# Mutational analysis of a minibinder against a RelE/ParE family toxin

The target was a RelE/ParE family toxin from a type II toxin-antitoxin system of Chitinophagaceae, possibly one domain of the full protein.

Target sequence: MAHTIVITPFAHNDEYEAYTWYEEQRIGLGEELLKELETAYQKISNNPEHYSFIDERKELRDFLIHRFPYLVVYRINGNTVEIIAVHHGKKHPSKKHGDKK

The site was mainly helical, running from target His12 to Glu38 and including the loop residue Ile27, with Ile7 contributed by a strand. The binder was a 93-residue helical miniprotein.

Starting binder: MSEIDEERLYREVIEESEDLRELLSSFSAALARFIFRAMILEAKKEDPDAFEDLVDILIKRMKKKSGGDEFDERGFRRRMKRLARELARRLRR

Predicted complex (target, then binder):
């Protein structure tokens, strides 16, 4: 049973930053990123409990998109999966969400 | 607040609004859905700066496809804002 995906405003801003950066490198590359993100979201939606927790409170999980690479950070809330962050996986896959500022 | 079913709303908008359907069909499916989410956020006034940034990027993309000379940037920006307002009205139904 597929969960509903909800993109939080913070994660949507992450998508903007990633999309714009790749489009500035090459027109069309940002679009390729968006396609990979949609694939990732569908995989998460279909089996959100498959991927491991990344935090001690056991609230957050991540999904690695190998190509760019990017990490999709999410949590499960009932029948909804909330996409919390989308950030570049070149950084260590630890919790970097709060360090952006 | 989590909005419910963006996929269903997308299908409804495509069926009911020729203007939005025409705009969104000019892009790939992935980009069209990304644009649609940005329009929802603008319609709710949750992140107007991000919407304007996306519009700027789309303008650059469309200028490169057309050779740059003839693209009506102001007209496109007005169209995007108008469509976001149309979406806001539909969200109130």
């Amino acid at each position: 049973m597929a969960h509903t995906i909800v993109i939080t405003p913070f994660a949507h801003n992450d998508e903007y930053e990633a999309y714009t950066w790749y489009e500035e490198q090459r027109i069309g590359l940002g679009e390729e990123l968006l396609k990979e993100l949609e694939t990732a979201y569908q995989k998460i939606s279909n089996n959100p409990e498959h991927y491991s927790f990344i935090d001690e409170r056991k609230e957050l999980r991540d999904f690695l998109i190998h190509r760019f690479p990017y990490l999709v950070v999410y949590r499960i809330n009932g029948n909804t999966v909330e996409i919390i962050a989308v950030h570049h996986g070149k950084k260590h896959p630890s919790k970097k969400h709060g360090d952006k500022k | 607040m989590s909005e419910i079913d963006e996929e269903r709303l997308y299908r409804e908008v495509i069926e009911e609004s020729e203007d939005l359907r025409e705009l969104l069909s000019s892009f790939s499916a992935a980009l069209a859905r990304f644009i649609f989410r940005a329009m929802i956020l603008e319609a709710k006034k949750e992140d107007p700066d991000a919407f304007e940034d996306l519009v700027d990027i789309l303008i650059k993309r469309m200028k490169k496809k057309s050779g740059g000379d003839e693209f009506d940037e102001r007209g496109f920006r007005r169209r995007m804002k108008r469509l976001a307002r149309e979406l806001a009205r539909r969200l109130r139904r």

All structures and binding effects described here were computed, and none was measured. Each design was made from, and compared with, the best design up to that point, called the parent. The starting binder had no reliably predicted position on the target. Mutations always refer to the binder.

## 1. Phe34Arg + Ile57Met

Phe34Arg + Ile57Met ranked lower than the starting binder and was dropped. It replaced an aromatic ring in helix 3 with a positive charge, and a branched side chain in helix 4 with a flexible one. Neither binder docked convincingly, so no contacts could account for the decline.

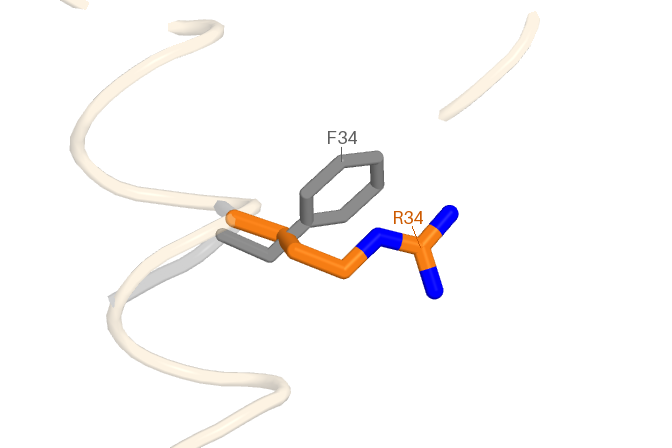
Phe34Arg, with the old binder overlaid on the new pose, the old side chain gray and the new one orange; target residues, blue in close-ups, are too distant to appear. Each close-up shows one of several predicted models, with close polar atoms joined by dashes; the text counts only contacts that most of the models share.

## 2. Ala50Glu

Ala50Glu, in helix 4, was predicted to be tolerated, with little change in rank. The new glutamate lay against target Tyr16 and hydrogen-bonded to it through its own backbone. These contacts brought no clear advantage, and the parent was retained.

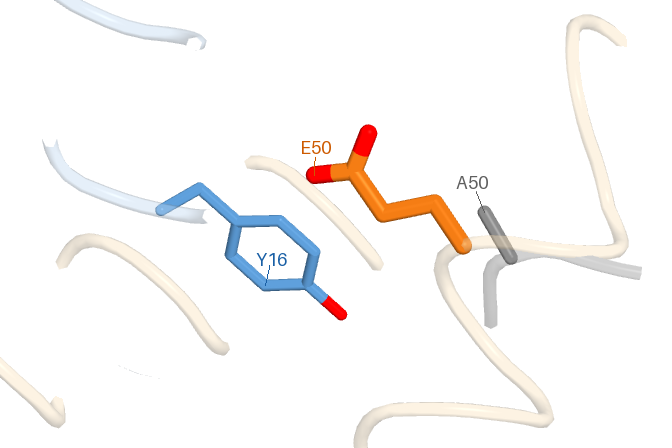
Ala50Glu beside target Tyr16, with the old binder overlaid on the new pose.

## 3. Glu7Asn + Arg37Gln

Glu7Asn + Arg37Gln was inferior by the score and was discarded. Neutral amides replaced an acid in helix 1 and a base in helix 3. The binder's placement remained uncertain, leaving the result without a structural explanation.

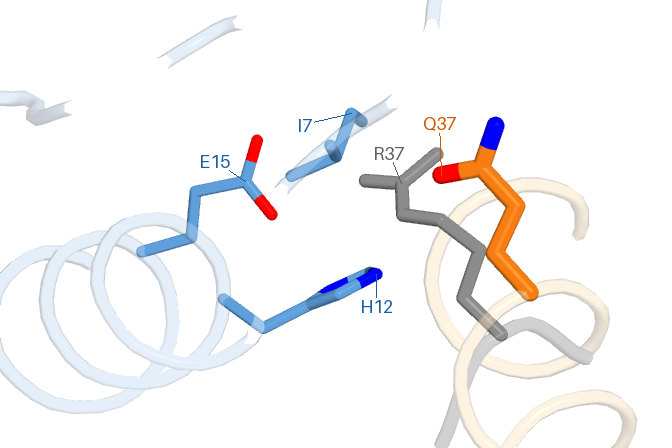
Arg37Gln with target Ile7, His12 and Glu15.

## 4. Leu54Tyr

The Leu54Tyr design was predicted to bind worse. A bulky aromatic side chain with a polar hydroxyl replaced a leucine in helix 4, but without a trustworthy pose the cause was unclear. Leucine was kept.

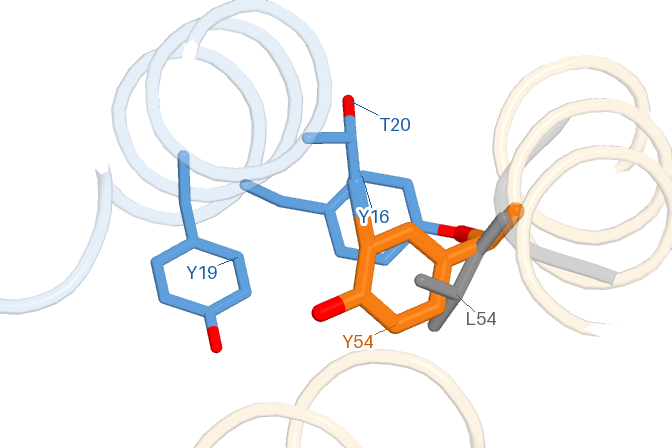
Leu54Tyr with target Tyr16, Tyr19 and Thr20, the old binder overlaid on the new pose.

## 5. Ala29Glu

Ala29Glu left the ranking essentially unchanged. Adding a negative charge at the start of helix 3 did not settle the binder on the target, and the starting sequence remained the parent.

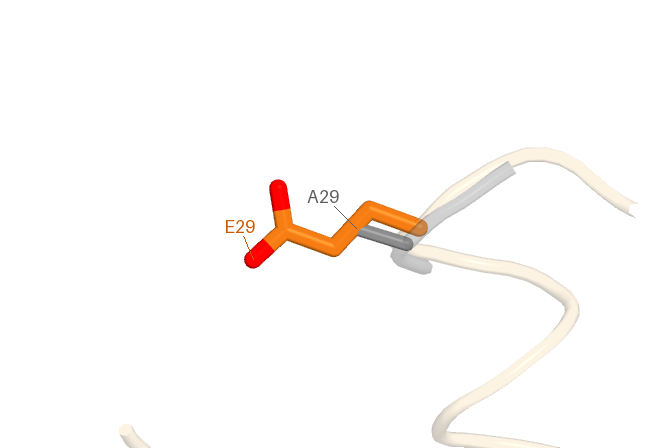
Ala29Glu, with no target residue near enough to be drawn.

## 6. Leu41Val + Ala50Glu

Leu41Val + Ala50Glu ranked far higher and became the parent. The binder now had a defined pose, in which Glu50 hydrogen-bonded to target His12 and packed against target Tyr16. Val41, in helix 3, only grazed the same histidine.

Because Ala50Glu alone had been neutral, the gain evidently required Leu41Val, either by itself or in concert with the glutamate. The shorter valine may have left room for the histidine to approach, although it was never tested alone.

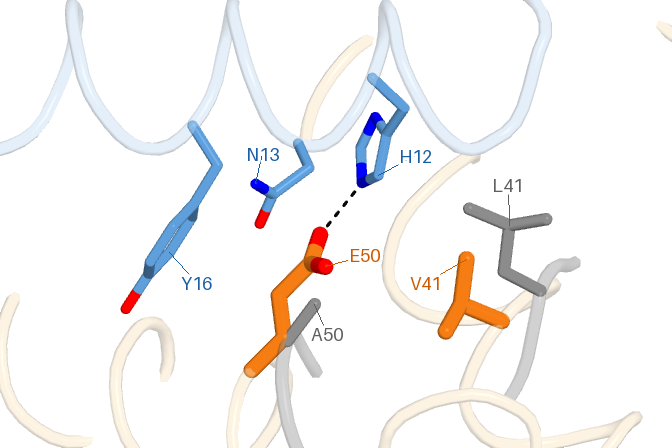
Ala50Glu and Leu41Val with target His12, Asn13 and Tyr16.

## 7. Ala38Val

Ala38Val was predicted to bind much better and was carried forward. In helix 3, the alanine had made only marginal contact with target His12, whereas the valine packed against target Tyr16. That tyrosine also gained a hydrogen bond from the backbone of binder Glu50 and lost one from binder Asp53. The added methyl groups plausibly improved the nonpolar fit around its ring.

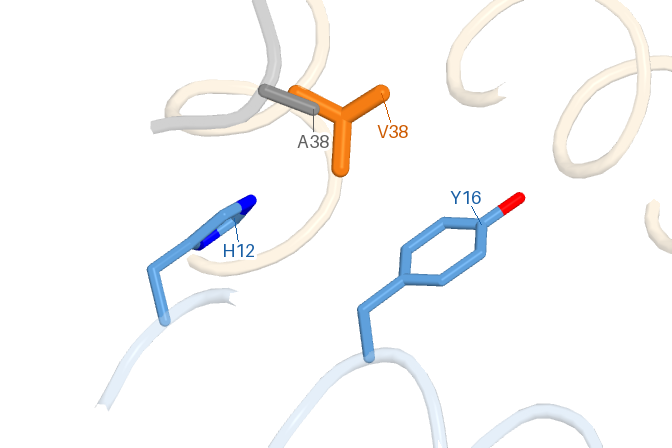
Ala38Val with target His12 and Tyr16.

## 8. Ile57Val

With Ile57Val, the design ranked lower and was set aside. The isoleucine in helix 4 had rested on target Tyr19, Thr20 and Glu23. Valine, one carbon shorter, no longer reached the threonine, and binder Val38 also lost its packing on target Tyr16. A looser fit may have cost this design, though side-chain length need not have been the whole cause.

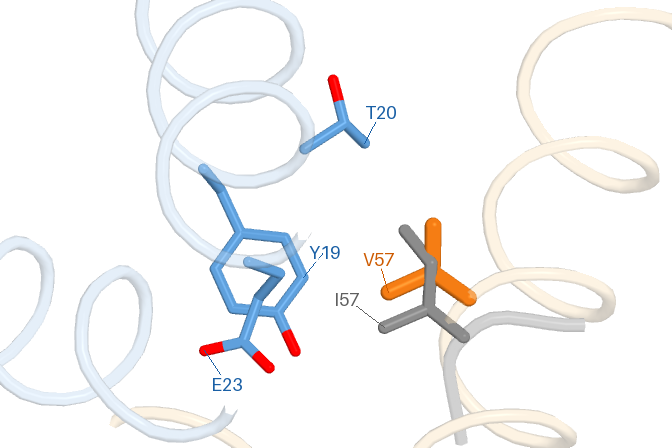
Ile57Val with target Tyr19, Thr20 and Glu23.

## 9. Arg37Gln + Lys60Arg

Arg37Gln + Lys60Arg was predicted to be severely damaging and was rejected. Binder Arg37 had packed on target Ile7, hydrogen-bonded to target His12 and formed a salt bridge with target Glu15. The shorter, uncharged glutamine merely packed on the histidine.

In helix 4, Arg60 exchanged the lysine's faint contact with target Ile27 for a hydrogen bond to the backbone of target Glu23. Loss of the Arg37 interactions was the likelier cause of the fall, but the two mutations were not separated.

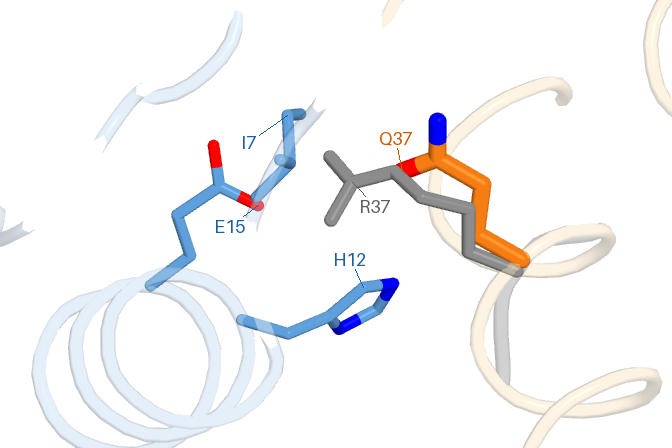
Arg37Gln with target Ile7, His12 and Glu15.

## 10. Glu50Tyr

Glu50Tyr was far inferior by the score, so the glutamate stayed. The tyrosine preserved the hydrogen bonds to target His12 and Tyr16 and packed on both residues. Binder Phe34 also came against the histidine, while binder Arg37 lost its hydrogen bond to it.

The large ring may have disturbed the polar arrangement around target His12, although the contacts only partly explained so large a decline. Additional packing did not ensure a better prediction.

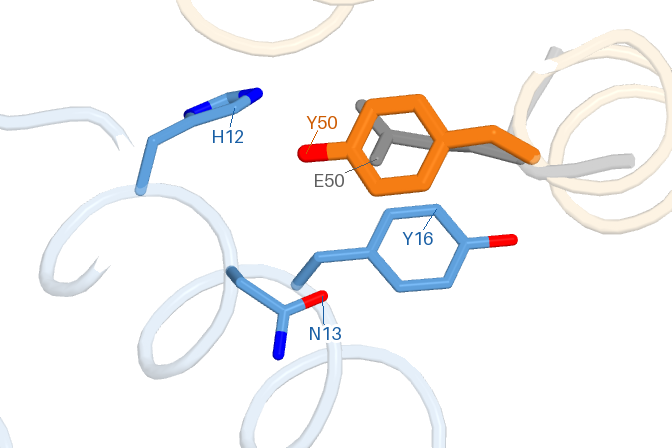
Glu50Tyr with target His12, Asn13 and Tyr16.

## 11. Ala29Glu + Arg37Gln

The Ala29Glu + Arg37Gln design ranked far below the parent and was not kept. Gln37 only brushed target Ile7, His12 and Glu15, without the arginine's hydrogen bond or salt bridge. Glu29 came just within reach of target Glu38, where the alanine had made no stable contact. Repulsion between these acids was possible, but the recurrence of a large loss with Arg37Gln pointed more strongly to position 37.

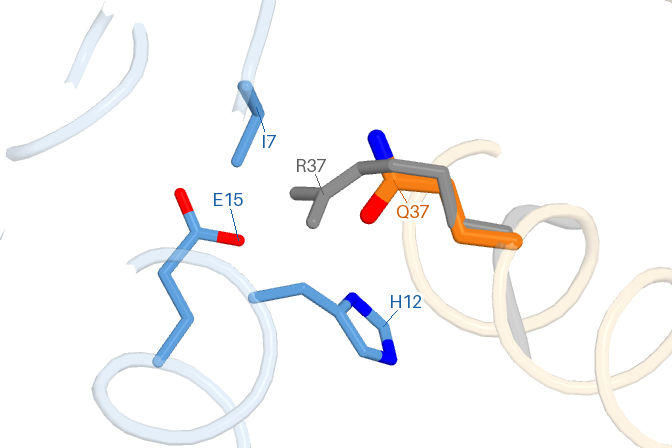
Arg37Gln with target Ile7, His12 and Glu15.

## 12. Arg33Gln

Arg33Gln was predicted to be damaging, and the parent stood. The arginine in helix 3 had formed a salt bridge with target Glu38, whereas the glutamine made no persistent contact with the target. The hydrogen bond from binder Arg37 to target His12 also disappeared. This single mutation suggested that a long, positive side chain helped to hold the helix at this acidic end of the site.

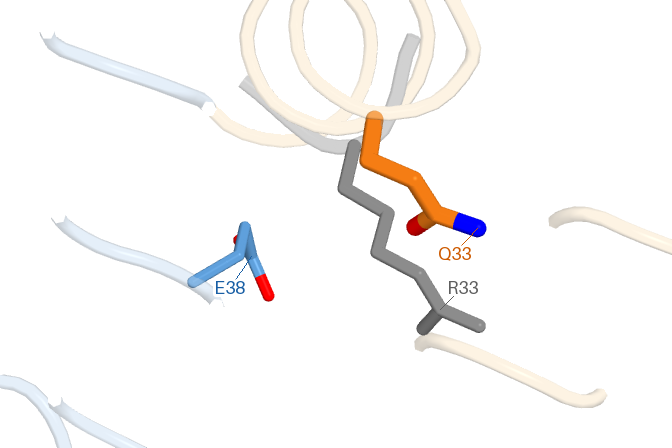
Arg33Gln with target Glu38.

## 13. Arg37Gln + Asp49Glu

Predicted binding was much worse for Arg37Gln + Asp49Glu, which was dropped. Lengthening the acid at position 49 in helix 4 left its slight contact with target Tyr16 unchanged. Gln37 again sat only loosely near target Ile7, His12 and Glu15, and binder Val38 came off the tyrosine.

Arg37Gln had now accompanied a large loss with three different partners on this parent. That pattern implicated the arginine's reach and charge, even though the mutation was never made alone.

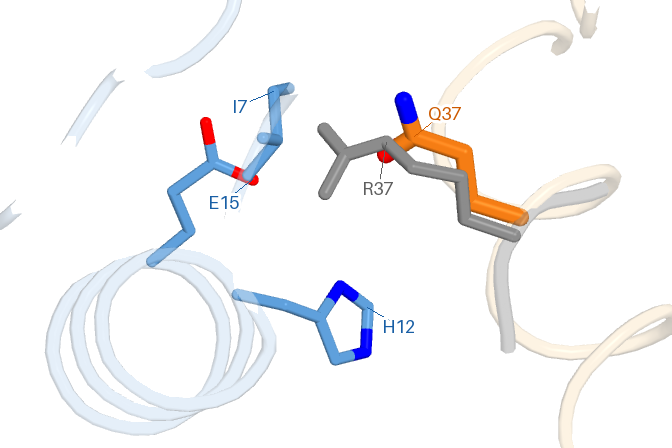
Arg37Gln with target Ile7, His12 and Glu15.

## 14. Phe34Val

Phe34Val ranked far lower and was rejected. The phenylalanine had occupied the middle of the interface, contacting target Glu15, Tyr16, Tyr19 and Leu34. Valine reached only the leucine.

The surrounding contacts shifted as well. Binder Ala30 left target Lys35, binder Arg37 moved its packing from target Ile7 to His12, and binder Glu50 lost its hydrogen bond to that histidine. New packing by binder Glu3 on target Ile7 and binder Leu54 on target Tyr16 did not compensate. The broad aromatic ring apparently filled a space that valine could not.

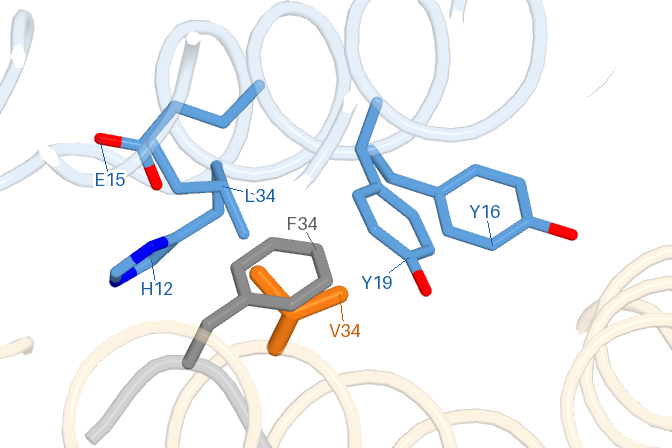
Phe34Val with target His12, Glu15, Tyr16, Tyr19 and Leu34.

## 15. Ile57Ala + Arg61Lys

Ile57Ala + Arg61Lys was predicted to be tolerated, ranking about level with the parent, which was retained. Ala57 gave up the isoleucine's packing, keeping just a light touch on target Tyr19. Lys61, also in helix 4, maintained the arginine's salt bridge with target Glu31 but not its packing on target Ile27.

Binder Asp53 gained packing and a hydrogen bond at target Tyr16, which lost its packing with binder Val38 and its bond to the binder Glu50 backbone. Binder Phe34 gained contact with target His12. This rearrangement may have offset the losses. Given the poorer result with Ile57Val, position 57 followed no simple size rule.

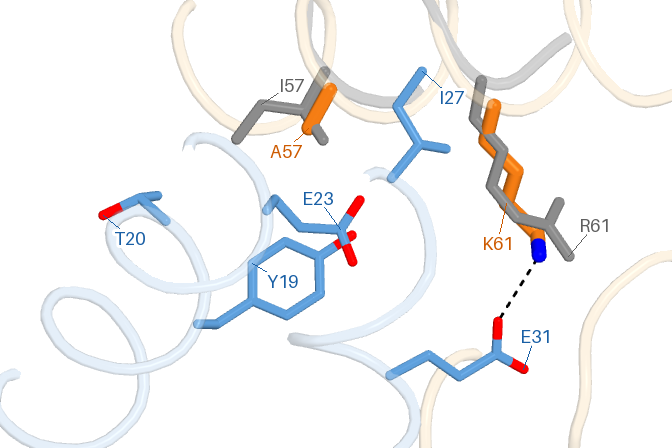
Ile57Ala and Arg61Lys with target Tyr19, Thr20, Glu23, Ile27 and Glu31.

## 16. Glu46Gly + Asp53Lys

Glu46Gly + Asp53Lys was superior by the score and became the parent. Asp53, in helix 4, had made little contact with target Tyr16. The longer lysine packed along target Tyr16 and Thr20 and formed a salt bridge with target Glu24. Binder Arg37 and Val41 gained packing on target His12, while binder Val38 lost its packing on the tyrosine.

Reversing a charge near an acidic target residue offered the most direct explanation. Loop position 46 had no stable target contact before or after, but glycine could have contributed by altering the loop or removing a negative charge.

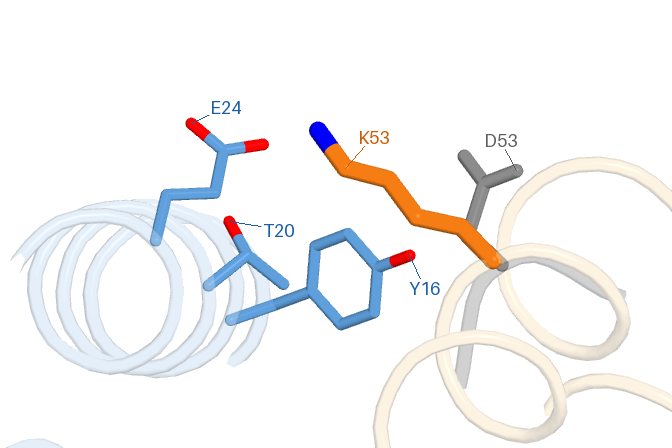
Asp53Lys with target Tyr16, Thr20 and Glu24.

## 17. Ala29Glu + Ala43Ile

Ala29Glu + Ala43Ile ranked about the same as the parent and was not adopted. Glu29 again only skimmed target Glu38, and position 43 in helix 3 stayed clear of the target with either side chain. Binder Leu54 gained packing on target Tyr19 without evident benefit. The tolerance of Glu29 here supported Arg37Gln as the main liability in design 11.

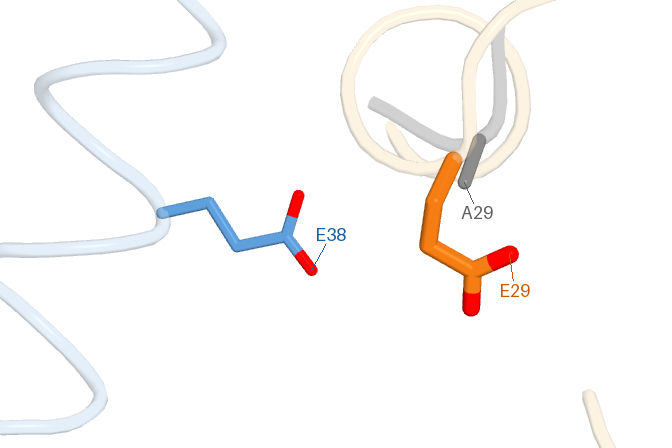
Ala29Glu with target Glu38.

## The final design and the target's preferences

Design 16 was the best overall, carrying Ala38Val + Leu41Val + Glu46Gly + Ala50Glu + Asp53Lys. It ranked far higher than the starting binder and had a confidently predicted interface, formed mainly by helices 3 and 4.

Final binder: MSEIDEERLYREVIEESEDLRELLSSFSAALARFIFRVMIVEAKKGDPDEFEKLVDILIKRMKKKSGGDEFDERGFRRRMKRLARELARRLRR

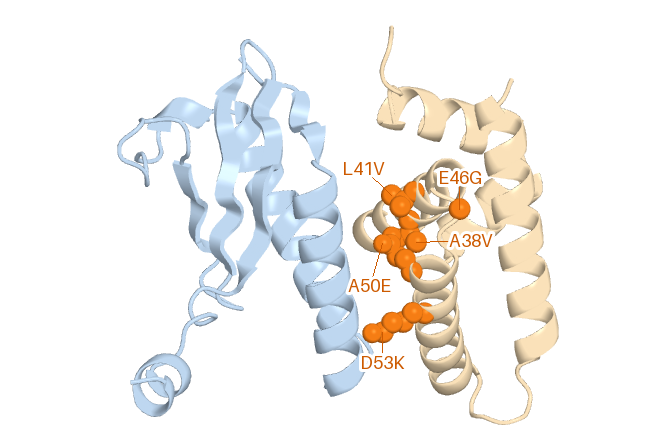
The final complex, with the target pale blue, the binder pale orange and side chains that differ from the start shown as orange spheres.

The predictions favored a nonpolar center built on an aromatic ring at binder position 34, against target Tyr16, Tyr19 and Leu34. Binder Ala30, Leu31 and Ile57 extended this packing, although only the last was varied. Valine was preferred to alanine at binder position 38, even though its contact with target Tyr16 did not persist. Near target His12, the favored pairing was a compact valine at binder position 41 and a hydrogen-bonding glutamate at 50.

Around that center, the predictions favored long, positive binder side chains facing the target's glutamates: Arg37 with target Glu15, Arg33 with target Glu38, Lys53 with target Glu24, and arginine or possibly lysine at 61 with target Glu31. The changes to avoid were shrinking binder Phe34, neutralizing Arg37 or Arg33, placing a bulky ring at position 50 and, less severely, trimming Ile57 to valine.